# Designing a minibinder against uroporphyrinogen-III synthase

Target, from bacterial uroporphyrinogen-III synthase: PDINTKAQFYAVGEQTAEAVWQAFGIRAAVPKQHDSEGLLALTSLQQVAGQNIVLVKGKDGRPTIAQALKQREAFLNSLVVYQRG

Starting binder: DSEEEEEREFRRLVDEAVRQIKTLAETLLRLRARNEGELEGYKLPFDEESVRSVARLIFAGDVKLIVV

Backbone model:
């Protein structure tokens, strides 16, 4: 992939980070704890008021991340890319 | 004319980002299907304008993408 961007990528775990690498050629930040709580604990996601955040997820995922980021006053958009059949 | 050339380049870049988002979606679907049983991915385009909006944000450089 040949994309030149300053966008910051985050992945919930290492397999997800590999998917980001394969698609975009970008190394995503991965939290120590591979879950929503781990992502939300990252320092870089604490002060996000007014920032644009896109949450790339499955349809039936837990609302924890979206709720927290909205409380932190980010401009949140969700992109649902899969669902359970 | 350089204006026309810029428009073609922008369209090319957005189209490429759309393809990259599609690749990410397919990969995530396969990972989840392997780990969580049967998963059915969306057919692309799921919402063409939503995907293109995300593609445009990636080029703006002021976005955080969180992939779950």
């Amino acid at each position: 992939p040949d994309i030149n961007t300053k966008a910051q990528f985050y992945a919930v775990g290492e397999q997800t980070a590999e998917a980001v690498w394969q698609a975009f050629g970008i190394r995503a930040a991965v939290p120590k704890q591979h879950d929503s709580e781990g992502l939300l604990a990252l320092t870089s996601l604490q002060q996000v008021a007014g920032q644009n955040i896109v949450l790339v997820k499955g349809k039936d995922g837990r609302p924890t991340i979206a709720q927290a980021l909205k409380q932190r006053e980010a401009f949140l958009n969700s992109l649902v890319v899969y669902q359970r059949g | 004319d350089s204006e026309e050339e810029e428009e073609r380049e922008f369209r090319r870049l957005v189209d490429e980002a759309v393809r990259q988002i599609k690749t990410l979606a397919e990969t995530l679907l396969r990972l989840r299907a392997r780990n969580e049983g049967e998963l059915e991915g969306y057919k692309l385009p799921f919402d063409e304008e939503s995907v293109r909006s995300v593609a445009r944000l990636i080029f703006a450089g002021d976005v955080k993408l969180i992939v779950v």

Every structure and effect on binding here is a computed estimate, and none has been measured.

1. Binder E6 makes no steady contact, D62 grazes target N52, and K64 hydrogen-bonds to target Q8 and Q51 while touching a hydrophobic patch. How would affinity compare after E6A/D62G/K64S? Result: Predicted affinity is comparable, so the starting binder remains the incumbent. S64 loses most side-chain contacts but keeps the backbone bonds to target N52 and V54, which may matter more.

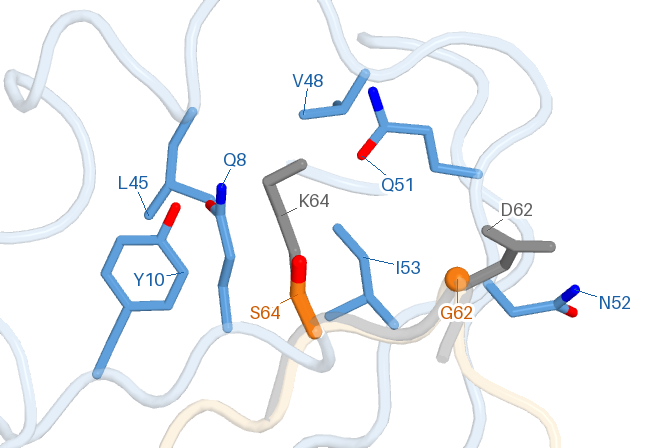
K64S and D62G near target Q8, Y10 and N52, with old side chains gray, new ones orange and target residues blue. In every panel, a dashed line is a polar contact in that particular model; only those that persist from model to model count as bonds in the text.

2. Binder Q20 touches target A23 and F24, R34 has no steady partner, and K64 bonds to target Q8 and Q51. Does Q20D/R34K/K64R weaken the interaction? Result: No, the modelled interaction is essentially unaffected, and the incumbent stays. D20 trades a hydrogen bond for contact with target I3, while R64 bonds to target Y10, S44 and Q51, perhaps an even exchange.

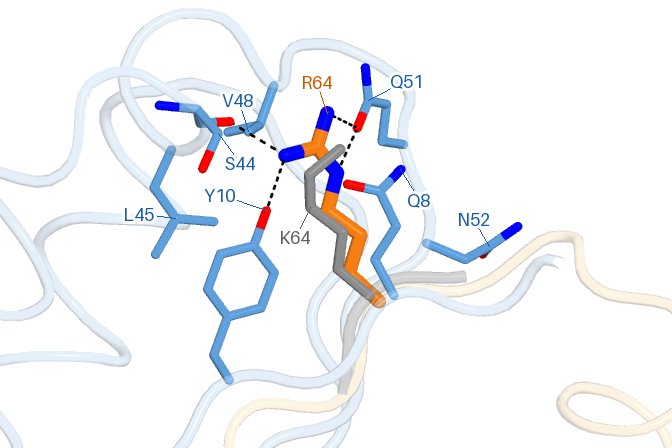
K64R near target Y10, S44 and Q51.

3. Neither L13 in the binder's first helix nor P45 in a loop steadily contacts the target. Which way does L13Q/P45D shift affinity? Result: Upward in the prediction, making this candidate the incumbent. Q13 only brushes the target, but D45 forms a backbone hydrogen bond with target V81 and lies against Y82 and Q83. Replacing proline, which lacks a backbone NH, may permit this pairing, though neither mutation is tested alone.

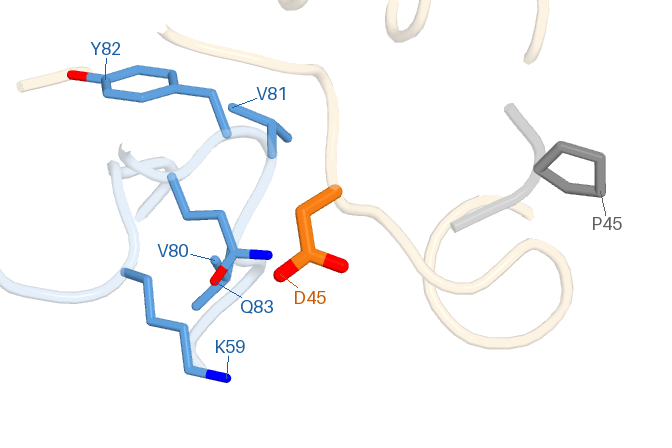
P45D near target V81, Y82 and Q83, with the old binder laid onto the new pose.

4. L29, in the binder's first helix, rests against target Y82. Is L29A a gain or a loss? Result: A predicted wash, so leucine stays. Alanine hardly reaches the ring, but other binder residues also cover it, which may explain the tolerance.

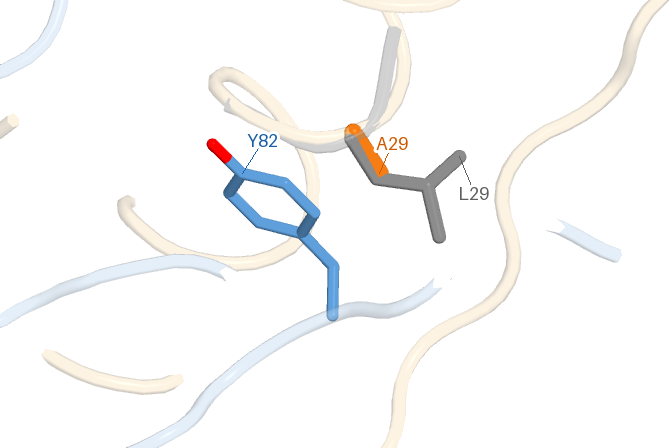
L29A beside target Y82.

5. Binder R12 has no steady contact, while V63 in the second strand touches target A7 and N52. Does R12L/V63D do anything to binding? Result: Not really; it is computed to be neutral and is not kept. D63 gives up those contacts but retains its backbone pairing with target Q8, possibly the more important interaction.

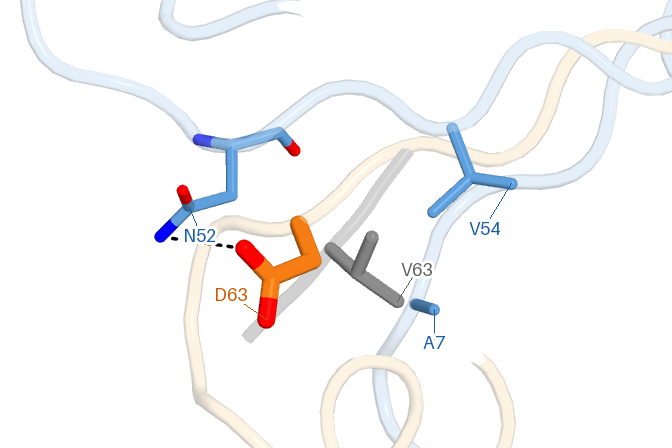
V63D near target A7, N52 and V54.

6. I58, in the binder's second helix, touches target T5 and F24, and its backbone bonds to T5. Does I58L affect binding? Result: It seems to: predicted binding improves, and this candidate becomes the incumbent. L58 keeps only the hydrogen bond, but binder I21 now meets target F24, and binder F59 meets target I3 and N4. Leucine's different branching may let these neighbours settle closer.

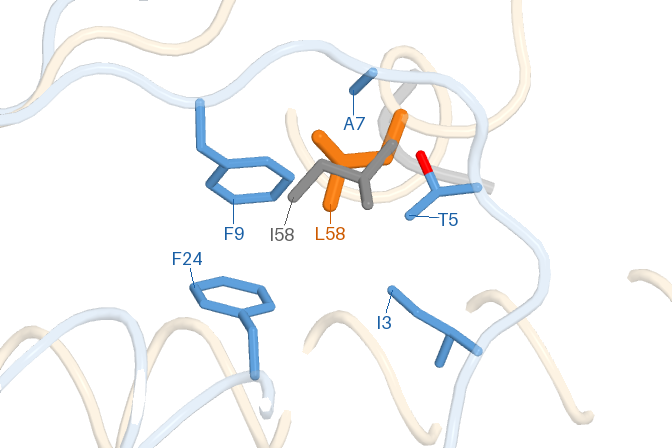
I58L near target I3, T5 and F24.

7. K43, in the binder's first strand, pairs its backbone with target Q83 and leans against it. How would a K43R version compare? Result: Expected affinity is roughly unchanged, and lysine stays. Arginine adds contact with target G85, but the position probably works through its backbone, which pairs as before.

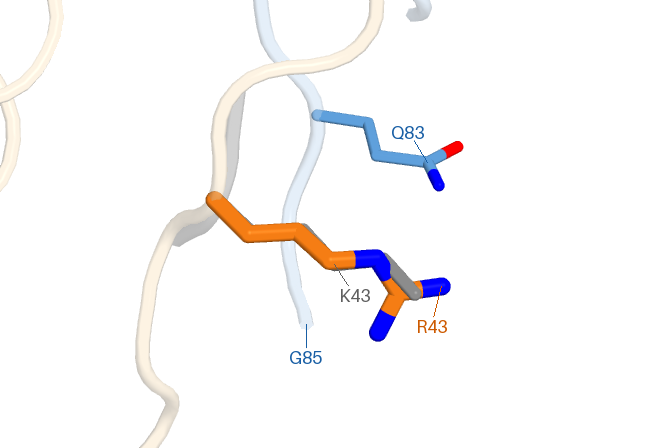
K43R beside target Q83 and G85.

8. Along the binder's first helix, A17, T23 and L28 touch target I3, A23 and Y82, respectively. Does A17L/T23L/L28W weaken the interaction? Result: Yes, the predicted interaction is far weaker, and the candidate is dropped. Each position keeps its partner and W28 also reaches target T16, but binder Q13 loses a hydrogen bond to target N4 and binder I21 leaves target F24. The added bulk may displace the helix, though no single mutation can be blamed.

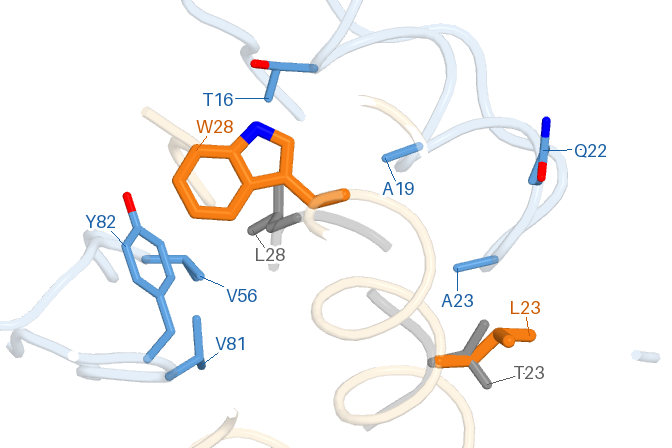
L28W and T23L near target T16, A23 and Y82.

9. Binder Q20 lies against target I3, A23 and F24. In which direction does Q20A move affinity? Result: Neither, by prediction, so glutamine stays. Alanine touches only target F24, while a salt bridge appears between binder R12 and target D2, perhaps offsetting the lost packing.

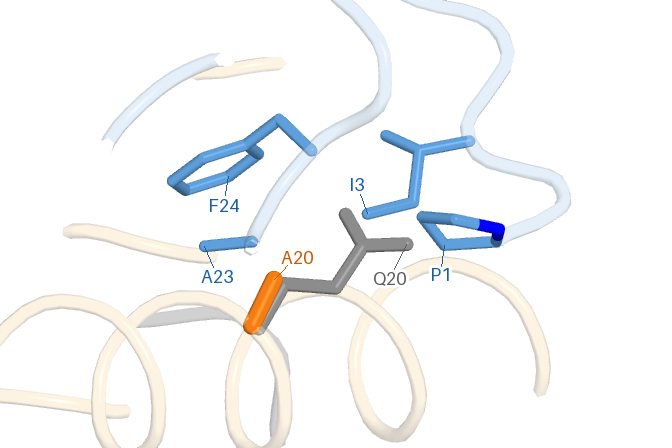
Q20A near target I3, A23 and F24.

10. R32, late in the binder's first helix, rests on target Y82 and hydrogen-bonds to it. Does R32A count as a gain or a loss? Result: Seemingly neither in the model, and the incumbent stands. Alanine still touches the tyrosine, suggesting that the hydrogen bond adds little.

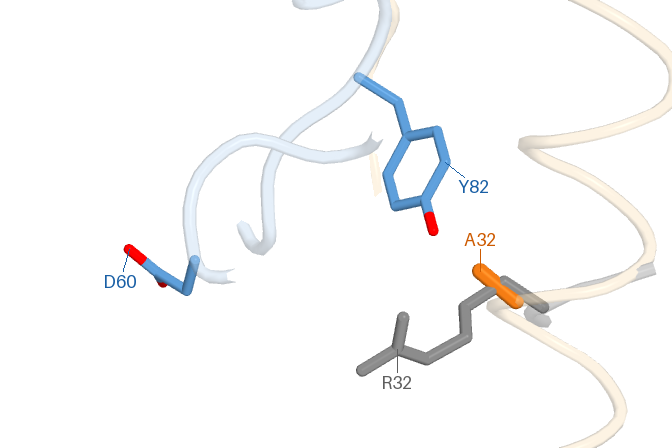
R32A near target D60 and Y82.

11. Binder D45 pairs with target V81, F59 touches target I3 and N4, and I66 nestles among target Y10, L39, L45, I53 and L55. Does D45W/F59H/I66T change binding at all? Result: Yes, it weakens predicted binding and is discarded. W45 preserves the existing contacts, H59 swaps its packing for a backbone bond to target N4, and T66 loses target L45 and I53. A smaller, polar residue plausibly suits that hydrophobic patch poorly, but the other mutations may contribute.

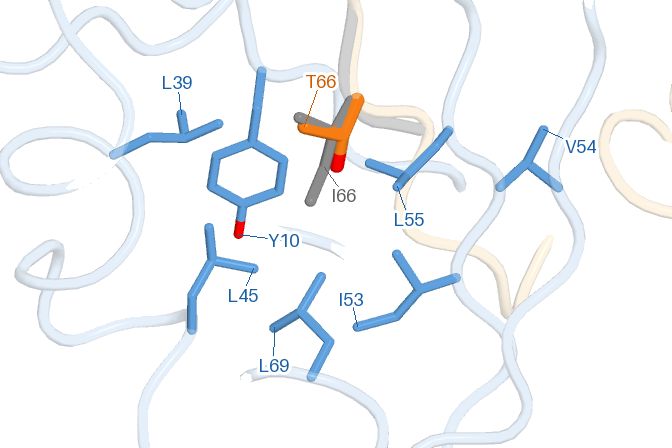
I66T among target Y10, L39, L45, I53 and L55.

12. Binder K64 bonds to target Q8 and Q51 and stretches across target Y10, L45, V48 and I53. Does K64R alone affect binding? Result: It doesn't appear to in the prediction, so lysine stays. Arginine sheds most of that packing but bonds to target Y10, Q51 and the S44 backbone. Strand pairing survives, as with serine, which likely explains the tolerance.

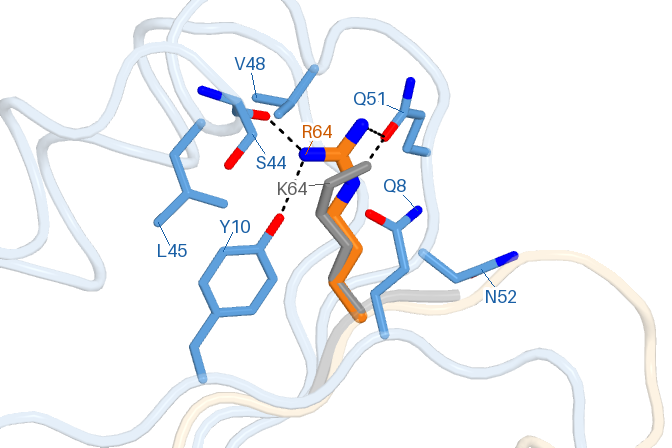
K64R near target Q8, Y10, S44 and Q51.

13. Binder R32 offers target Y82 both packing and a hydrogen bond. How would affinity compare with R32M? Result: Computed affinity is about the same, and arginine is retained. Methionine keeps the packing without the bond, as alanine does, again suggesting that the bond is dispensable.

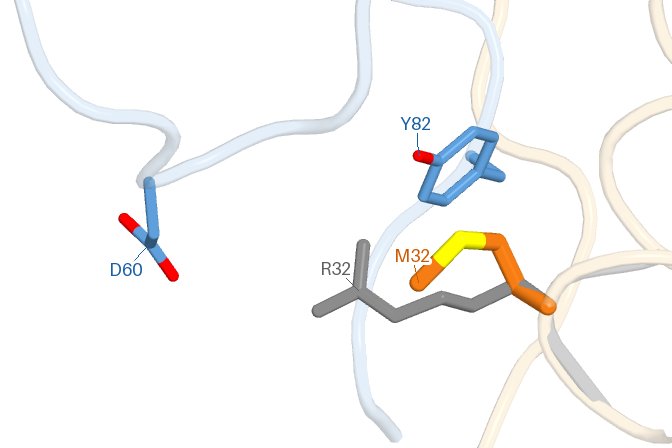
R32M near target D60 and Y82.

14. L31, in the binder's first helix, touches target Q15. Does L31A loosen the interaction? Result: No, predicted binding is essentially unaffected, and the incumbent holds. Alanine still reaches that glutamine, and binder L28 gains contact with target A19, so a large side chain seems unnecessary here.

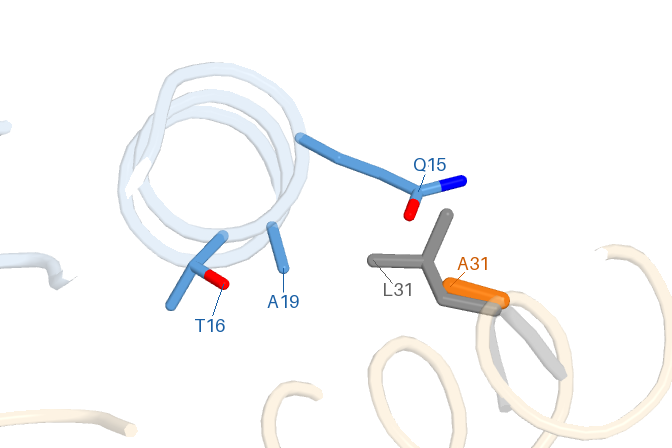
L31A near target Q15, T16 and A19.

15. Binder T23 sits against A23 in a target helix. Which way does T23S shift affinity? Result: Neither way, as modelled, so threonine stays. Serine only grazes the alanine, implying that this small contact contributes little.

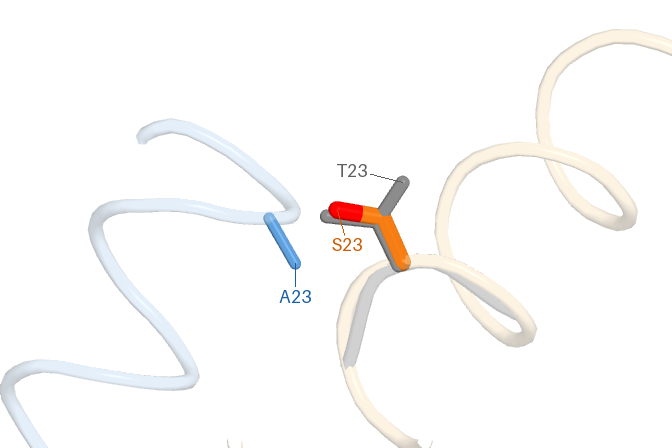
T23S beside target A23.

16. In the binder's strands, Y42 lies along target Y82, Q83 and R84, L44 brushes target V81 and Y82, and V67 touches target T16, V20 and V56. Is Y42K/L44A/V67L a gain or a loss? Result: A large predicted loss, so it is rejected. A44 and L67 keep the same partners, but K42 leaves target Y82, binder R32 loses its bond to that tyrosine, and binder K43 unpairs from target Q83. The first strand may loosen, or L67 may crowd its site; the effects cannot be separated.

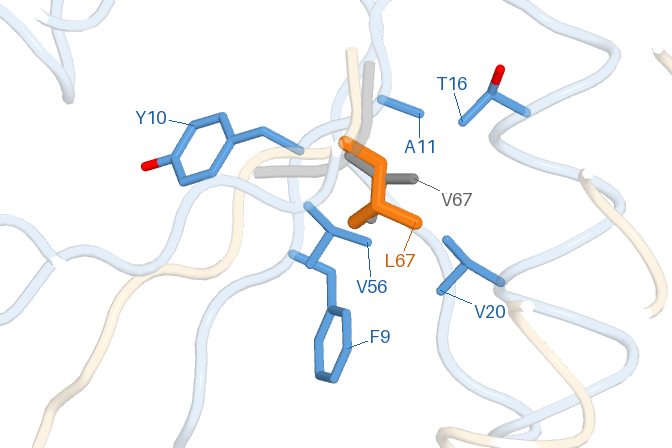
V67L near target T16, V20 and V56.

17. Binder E16 touches target I3, binder L39 sits in a loop without a steady partner, and the terminal V68 pairs its backbone with target V56. Does E16L/L39P/V68Q do anything to binding? Result: Yes, it strengthens predicted binding and becomes the incumbent. L16 covers target P1 and I3, while P39 makes no steady contact. Q68 keeps the pairing, reaches target K57 and I65, and hydrogen-bonds to the backbone of target R62. Both leucine's nonpolar surface and glutamine's longer, polar reach could help, but no mutation is isolated.

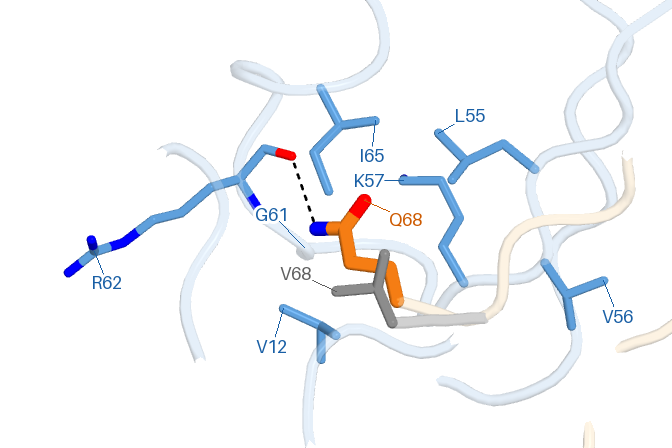
V68Q near target V56, K57, R62 and I65.

18. F46, in a binder loop, skims target V80 and V81. Does F46Y affect binding? Result: Apparently not, in the model, so phenylalanine stays. Tyrosine rests more fully on target V81, but its hydroxyl finds no target partner, perhaps leaving little to gain.

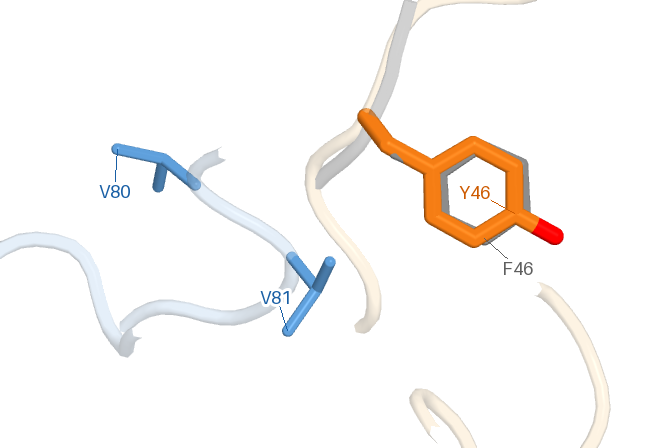
F46Y beside target V80 and V81.

The best design overall is candidate 17, which carries L13Q/E16L/L39P/P45D/I58L/V68Q and is predicted to bind far better than the start, with a confidently modelled interface.

Final binder: DSEEEEEREFRRQVDLAVRQIKTLAETLLRLRARNEGEPEGYKLDFDEESVRSVARLLFAGDVKLIVQ

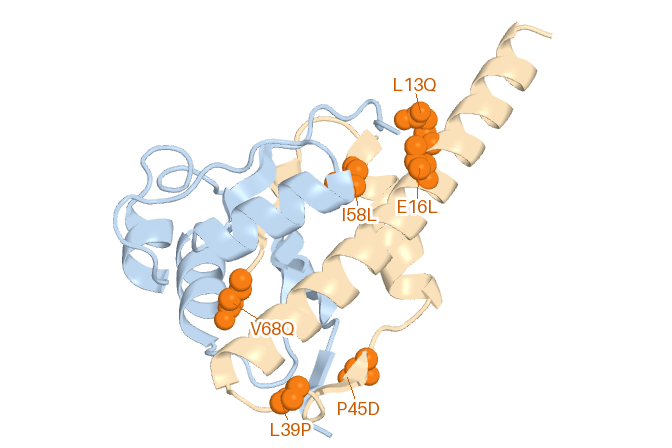
The final complex, with the target pale blue, the binder pale orange and side chains that differ from the start as orange spheres.

What does this target want from a binder? The predictions favor backbone pairing along its exposed strands: binder residues 63 to 68 run between target Q8 to V12 and N52 to V56, while binder G41, K43 and D45 pair with target G85, Q83 and V81. The favored side chains are hydrophobic at binder 65 to 67, long and polar at 68, aromatic at 42, and other than proline at 45. On the helices, binder L16, I21, L24 and F59 supply nonpolar cover for the target's N-terminus and its A19 to F24 stretch. Only leucine at 58 shows a predicted benefit on its own; the other preferences are inferred from contacts and grouped mutations.

Binder positions 20, 29, 31, 32 and 64 tolerate the substitutions tried, despite touching the target. The predictions disfavor the combinations that add bulk at 17, 23 and 28, put polar residues at 59 and 66 alongside tryptophan at 45, or replace Y42 and L44 while enlarging V67.